# A minibinder for Shewanella acyl carrier protein

The target is acyl carrier protein from an unclassified Shewanella.

Target sequence: MTINDVTNFIIDYVRQHLEDDSQIIDENCNFVSTGYLDSFAILSLIMTLESQYEIKFAPSELAESELQVIGNLAQVVVNKIAGRD

Starting 93-residue minibinder: SPSSELSSEEPLIYFLLENPPDRERSVRRFVRDVGKNPPERIAAFIARIEPLIERVEEILRNPGLSPERREALRELRRDLRAIVRLLRRKQRQ

Co-folded model of the target and the binder:
Amino acid sequence: MTINDVTNFIIDYVRQHLEDDSQIIDENCNFVSTGYLDSFAILSLIMTLESQYEIKFAPSELAESELQVIGNLAQVVVNKIAGRD
Amino acid sequence: SPSSELSSEEPLIYFLLENPPDRERSVRRFVRDVGKNPPERIAAFIARIEPLIERVEEILRNPGLSPERREALRELRRDLRAIVRLLRRKQRQ
């Protein structure tokens, strides 16, 4: 599982919630400060990542502003996958 | 330690309180997105949400909460409970 695979998964999730495909979404997008995802959409994203990749986020991590940027979140997912194995 | 585990959910609860969802629409969207999964994954999502509800209920037992904080926590509990109830319905098809 590459960082590009995870990054694209998260991008597709965010785009699905916009209902407007004119927005360019890349790894530098902060899906909280943009307002693209509300809190429950963020929660479902995190839980989907936990289920899809068989990883766990600590609740304190979910509050960190760093993880609100797609590329940073994707890197944490990749690191957790590697640490699991 | 049990008190460590219970307090560990607290940062997520405060994040949810500070970024309140758009009420019923956000609940329906959550259930739609998560409910597309197979029943065993839906069960995992429910198991992830239930500790949040338990922690909210514990915080609500604090008589020192401000009326605003108490109301916000009650709304969050209501929404999380609705999510679990609706997901269980989808799990049963």

All structures, and all judgments of whether binding rises, falls or holds, are computed rather than measured.

Residues belong to the binder unless marked as the target's. Initially, target F40 is surrounded by loop residue P21, helix 2 (S26, V27, F30) and helix 4 (L76, D79, L80, I83). Helix 3 covers target M47 with F45, R48 and I49. Helix 1 sets L12 against target P59 and L62, F15 against target I42, and L16 against target S39.

## Design 1

When introduced into this binder, D33->T/I49->L improves predicted binding. T33 gives up the aspartate's hydrogen bond to target H17, while L49 stays against target M47. Leucine may fit that methionine better, but neither replacement is tested alone. Both carry forward.

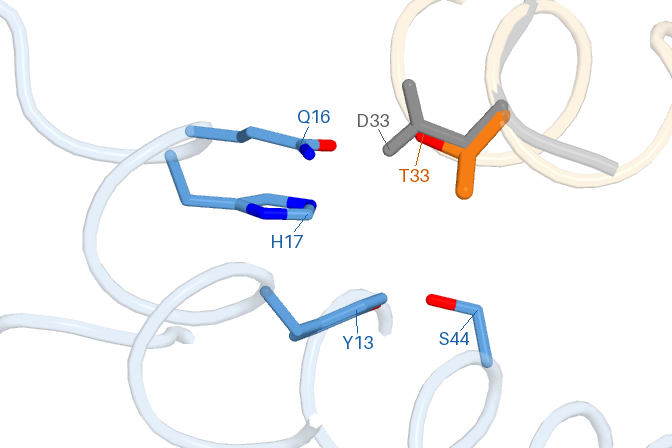
D33->T beside target Y13, Q16, H17 and S44, with the old side chain gray, the new orange and target residues blue. These views use one predicted model apiece and draw its polar contacts as dashes; the text goes by what most predictions agree on, which may be fewer bonds.

## Design 2

S26->R/R29->Q/R48->M seems to hurt modelled binding badly. R26 forms a salt bridge with target D38, but Q29 loses a hydrogen bond to the backbone of target Q16, and V27 leaves target F40. M48 still meets target M47. Design 1 stands.

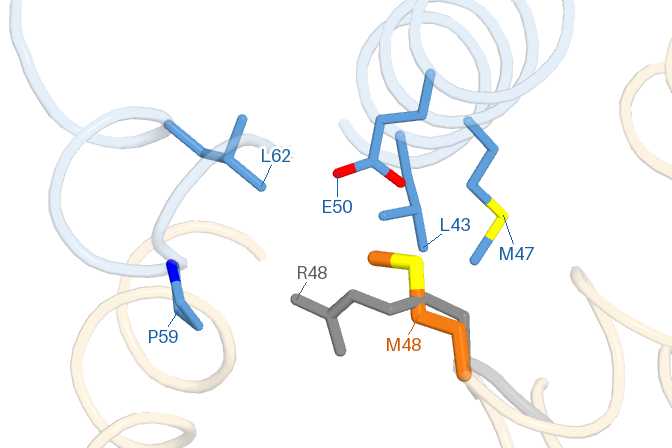
R48->M beside target M47 and E50.

## Design 3

In predicted binding, L12->M/R29->P/L49->K is a large step backward from the best design so far. The binder cannot be placed reliably. Proline may disrupt helix 2, and lysine would bring charge against nonpolar target M47.

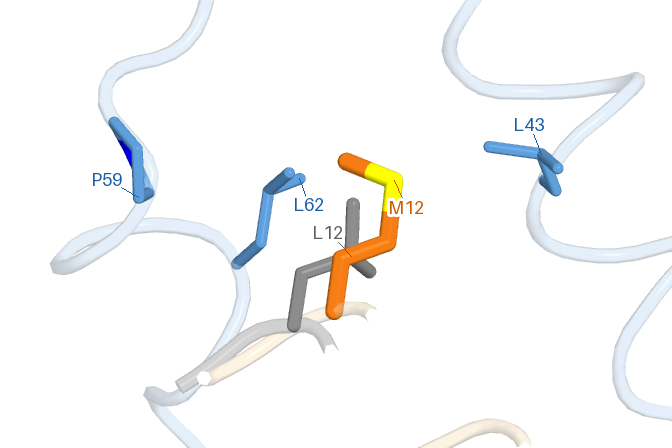
L12->M beside target L43, P59 and L62.

## Design 4

The model suggests that D22->E/R29->K/L49->N leaves affinity far lower. E22 remains peripheral and K29 finds the backbone of target H17, but N49 only grazes target M47. Losing leucine's hydrophobic contact is a plausible cause.

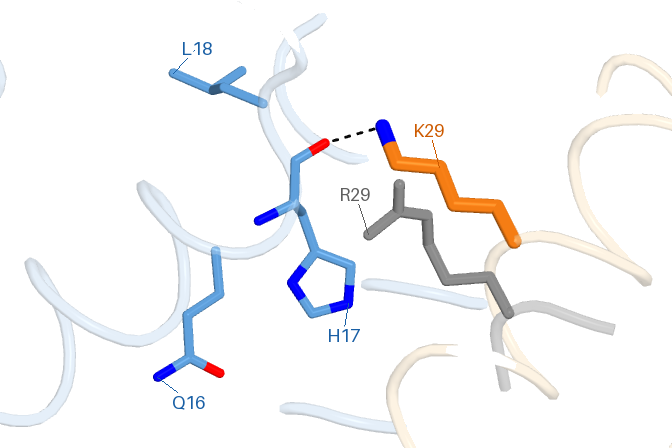
R29->K beside target Q16, H17 and L18.

## Design 5

Modelled here is R25->K/R41->P/L49->M/D79->F, which appears to impair binding severely. K25 loses the salt bridge to target E19, and P41 the hydrogen bond to target S51. M49 and F79 both touch target F40, perhaps displacing P21, S26 and V27, which no longer do.

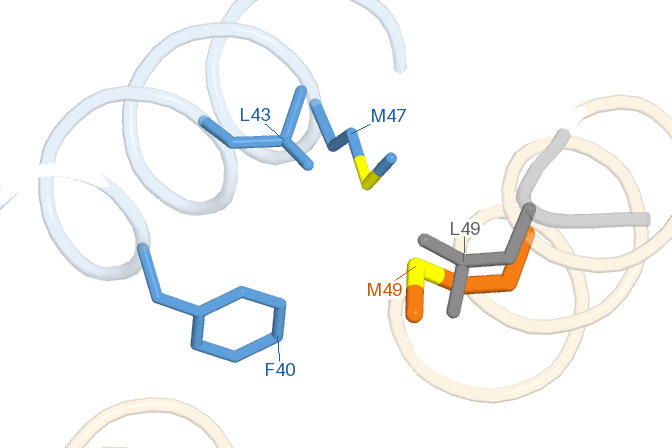
L49->M beside target F40, L43 and M47.

## Design 6

L16->F/P20->L/R29->Q/L49->S is a major predicted setback. No dependable complex emerges, so explanations are tentative: F16 may crowd target S39, and small, polar S49 may cover target M47 poorly.

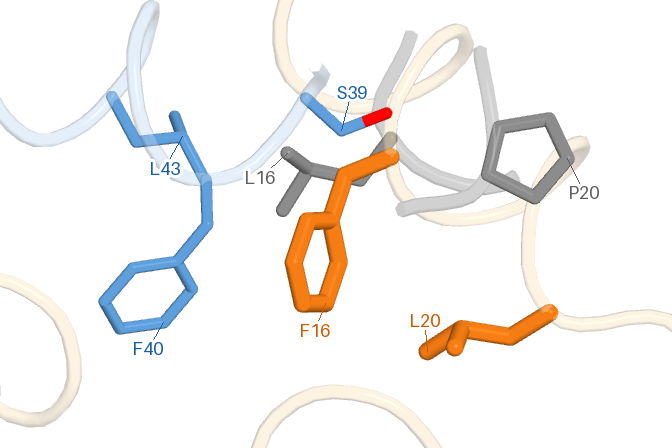
L16->F/P20->L beside target S39, F40 and L43.

## Design 7

Introducing D22->L/R41->L impairs predicted binding. L22, like the aspartate, only skims target D38. The L41 side chain cannot keep arginine's hydrogen bond to target S51, which may explain the decline.

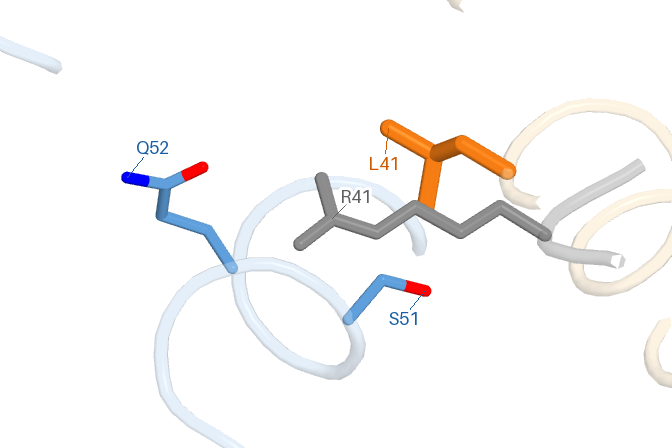
R41->L beside target S51 and Q52.

## Design 8

E9->Q/N19->A/D22->Y/V27->L seems to hurt computed binding greatly. Y22 and L27 lie against target F40 while P21 and L80 lose it, suggesting that added bulk rearranges the pocket. Position 19 also loses its backbone hydrogen bond to target S39.

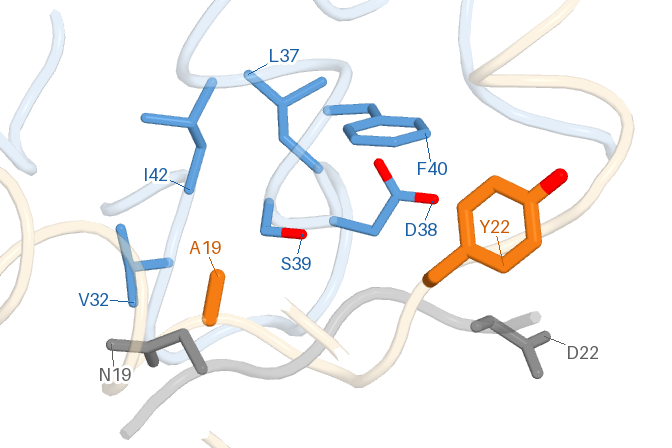
N19->A/D22->Y beside target D38, S39 and F40.

## Design 9

In predicted binding, L12->V/N19->A/S26->A improves on design 1. V12 reaches target P59 as well as L62. The alanines give up hydrogen bonds to target S39 and D38, but the E18 backbone now bonds to target S39, F15 touches that serine, and L16 meets target L43. Smaller side chains may let helix 1 settle closer. All three carry forward.

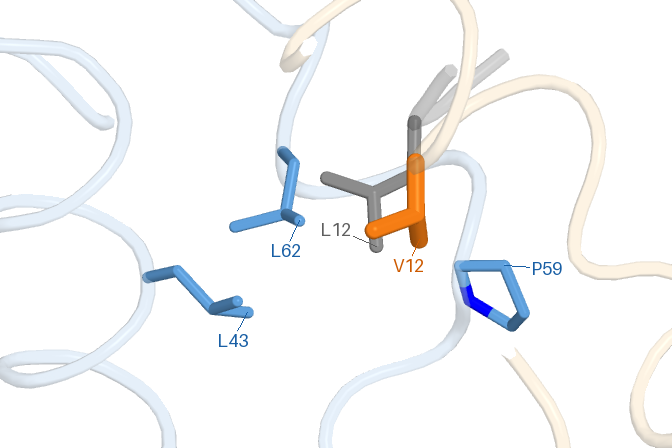
L12->V beside target L43, P59 and L62.

## Design 10

The model puts affinity far lower after V12->L/F15->Y/A26->H/T33->S. H26 hydrogen-bonds to target D38, yet V27 leaves target F40. L12 loses target P59, and Y15 trades target S39 for target V32. The larger residues may undo the closer fit.

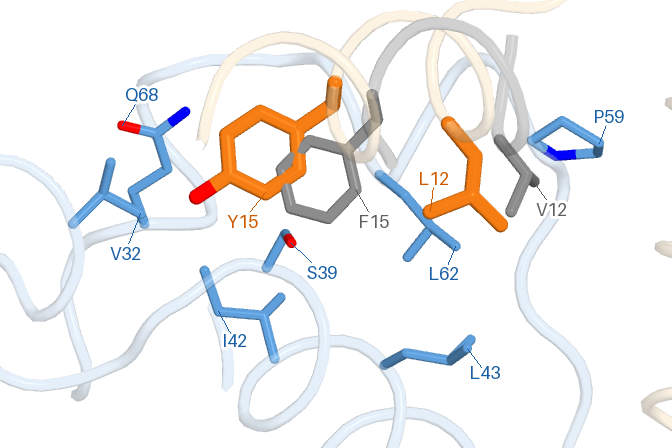
F15->Y/V12->L beside target V32, S39, I42, P59 and L62.

## Design 11

As modelled, P20->E/F45->S/E58->R appears to impair binding sharply, and the binder shifts position. S45 abandons the ring's contacts with target M47, T48 and S51. E20 loses proline's contact with target F40 and may repel target D38. Position 58 stays outside the interface.

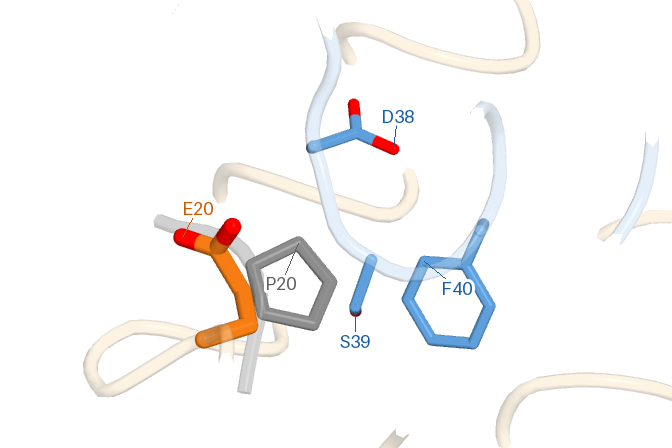
P20->E beside target D38, S39 and F40.

## Design 12

E5->R/E9->D/R41->Y is a setback for predicted binding. Y41 drops the hydrogen bond that arginine makes to target Q52 in design 9, and positions 5 and 9 lose faint contacts with target P59. Tyrosine may be poorly shaped for this polar edge.

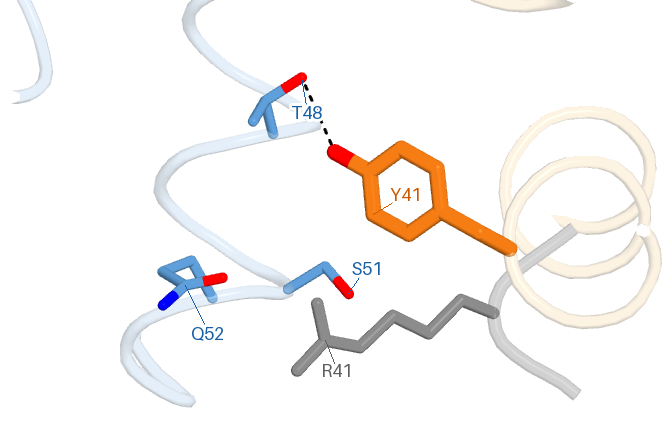
R41->Y beside target T48, S51 and Q52.

## Design 13

When introduced, S8->A/D22->G weakens predicted binding. Neither position has a firm target contact to explain this. The effect may come through loop flexibility, since E18 loses its bond to target S39 and P20 leaves target F40.

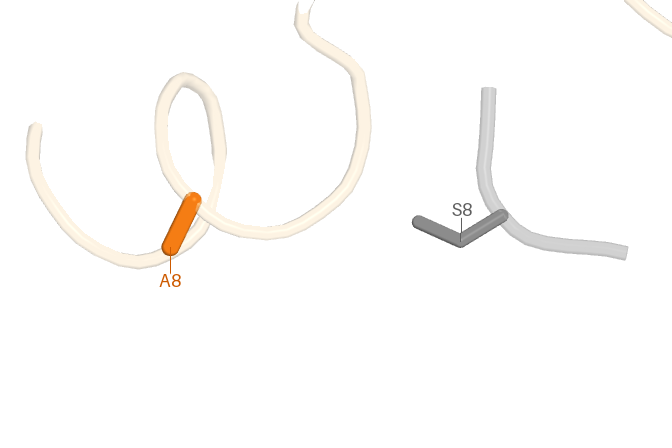
S8->A, with the old binder laid onto the new pose and no target residue near enough to draw.

## Design 14

E9->S/F15->V/A26->V/R48->L seems to hurt modelled binding severely. The resulting placement is uncertain. Removing the ring against target I42 and the charge paired with target E50 could both contribute.

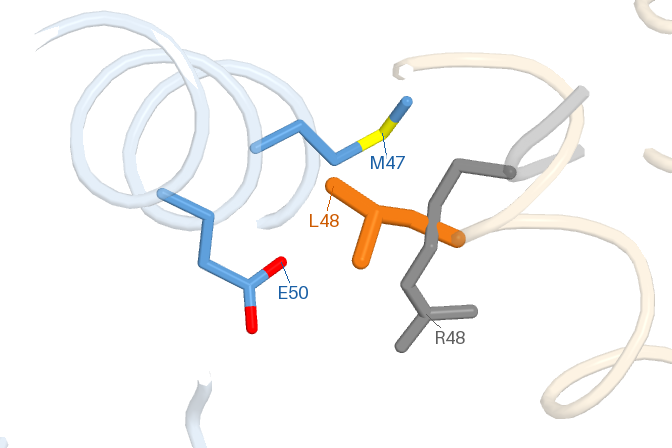
R48->L beside target M47 and E50.

## Design 15

For computed binding, L6->F/E18->H/F45->N/D79->I falls far behind design 9. N45 keeps target M47 but loses target T48 and S51, possibly leaving that patch underfilled. H18 lacks the backbone bond to target S39, while I79 still touches target F40.

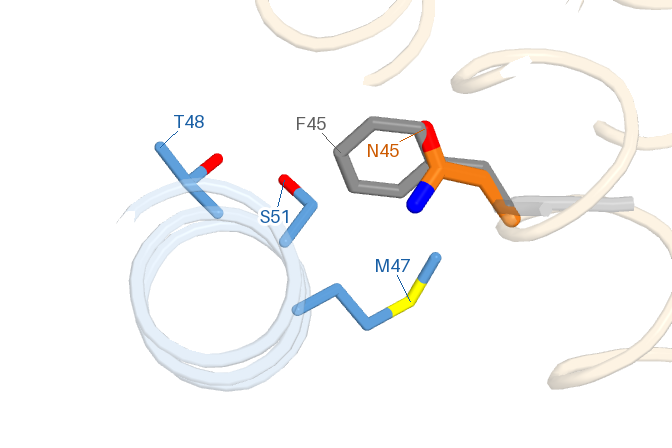
F45->N beside target M47, T48 and S51.

## Design 16

The model suggests that V27->A/F45->P/D79->T leaves affinity much lower. A27 no longer reaches target F40, although T79 does. P45 only brushes target M47 and may distort helix 3.

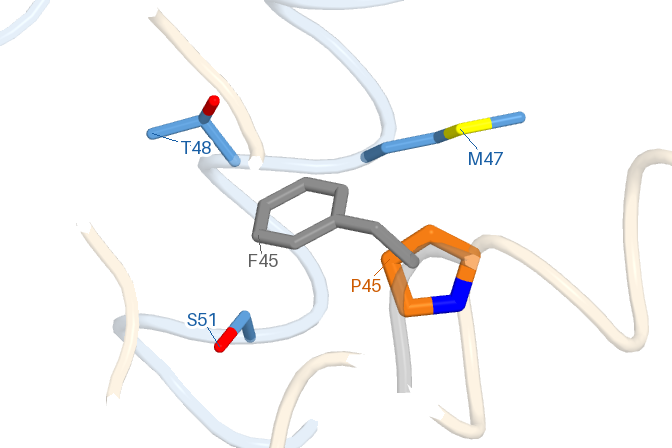
F45->P beside target M47, T48 and S51.

## Design 17

Modelled next is N37->F/R41->S/F45->S/R48->K, which appears to enhance binding. Loop position 37, previously without a lasting contact, now covers target M47, T48 and S51, as F45 did. This relocated ring may explain why S45 is tolerated here, in contrast to design 11. S41 hydrogen-bonds to target S51, and K48 preserves the salt bridge to target E50. All four carry forward.

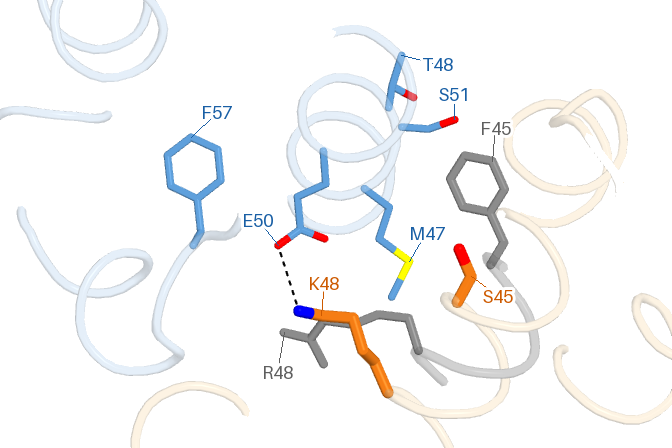
R48->K/F45->S beside target M47, T48, E50 and S51.

## Design 18

E5->P/D22->G/L73->A is a predicted setback relative to design 17. None of these positions holds the target before or after, and R23 gains target F40, so the contacts do not explain the loss.

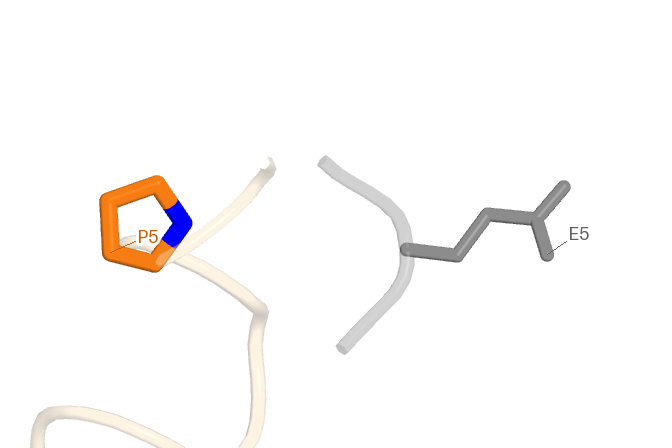
E5->P, with the old binder laid onto the new pose and no target residue near enough to draw.

## Design 19

Introducing V12->A/E18->N/F30->Y/D79->E greatly impairs predicted binding. No trustworthy arrangement is found. Y30 would add a hydroxyl where F30 nestles among target F40, L43, S44 and M47, and A12 may fall short of target P59 and L62.

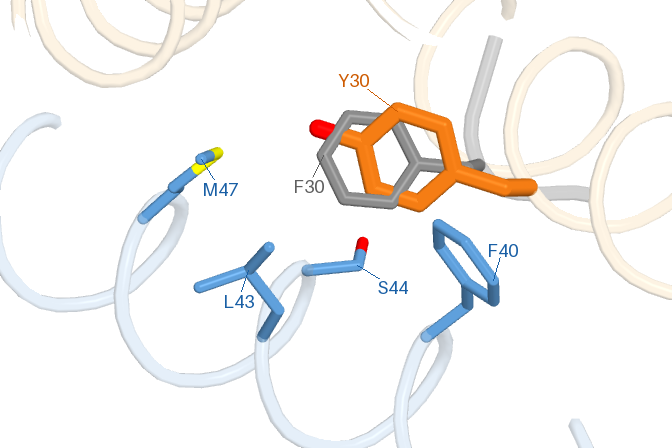
F30->Y beside target F40, L43, S44 and M47.

## The best design overall

Design 17 is the best, predicted to bind far better than the start, with a confidently modelled interface. It combines the replacements of designs 1, 9 and 17.

Final sequence: SPSSELSSEEPVIYFLLEAPPDRERAVRRFVRTVGKFPPESIAASIAKLEPLIERVEEILRNPGLSPERREALRELRRDLRAIVRLLRRKQRQ

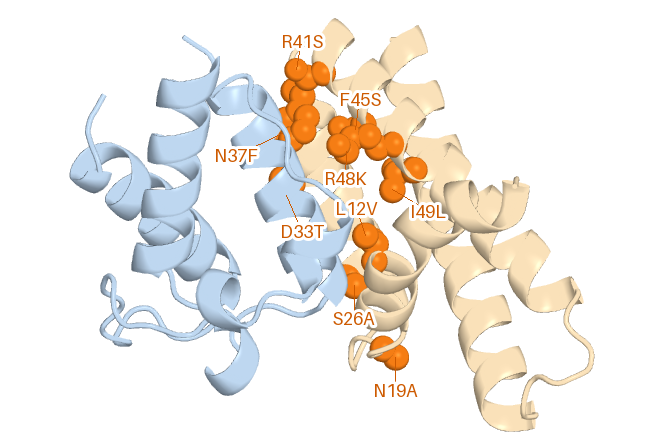
The final complex, with the target pale blue, the binder pale orange and side chains that differ from the start as orange spheres.

## What this target wants

Replacements always come in groups here, so preferences at single positions are inferences. The predictions favor a mostly hydrophobic enclosure for target F40, built from P20, A26, F30, L76 and I83, with D79 alongside. They also favor leucine at 49 against target M47 and a phenylalanine, from either 37 or 45, across target M47, T48 and S51. On helix 1, compact V12 suits target P59 and L62, while F15 and L16 cover target S39, I42 and L43.

At the rim, the favored design pairs R25 with target E19 and K48 with target E50, and offers hydrogen bonds from R29 to the backbone of target H17 and from S41 to target S51.

The predictions disfavor polar residues at 49, bulky ones at 26, prolines at helical contacts 29, 41 and 45, and removing the ring at 45 without supplying another. Designs that gain a polar bond to target D38 while disturbing the surrounding packing fare much worse in the model.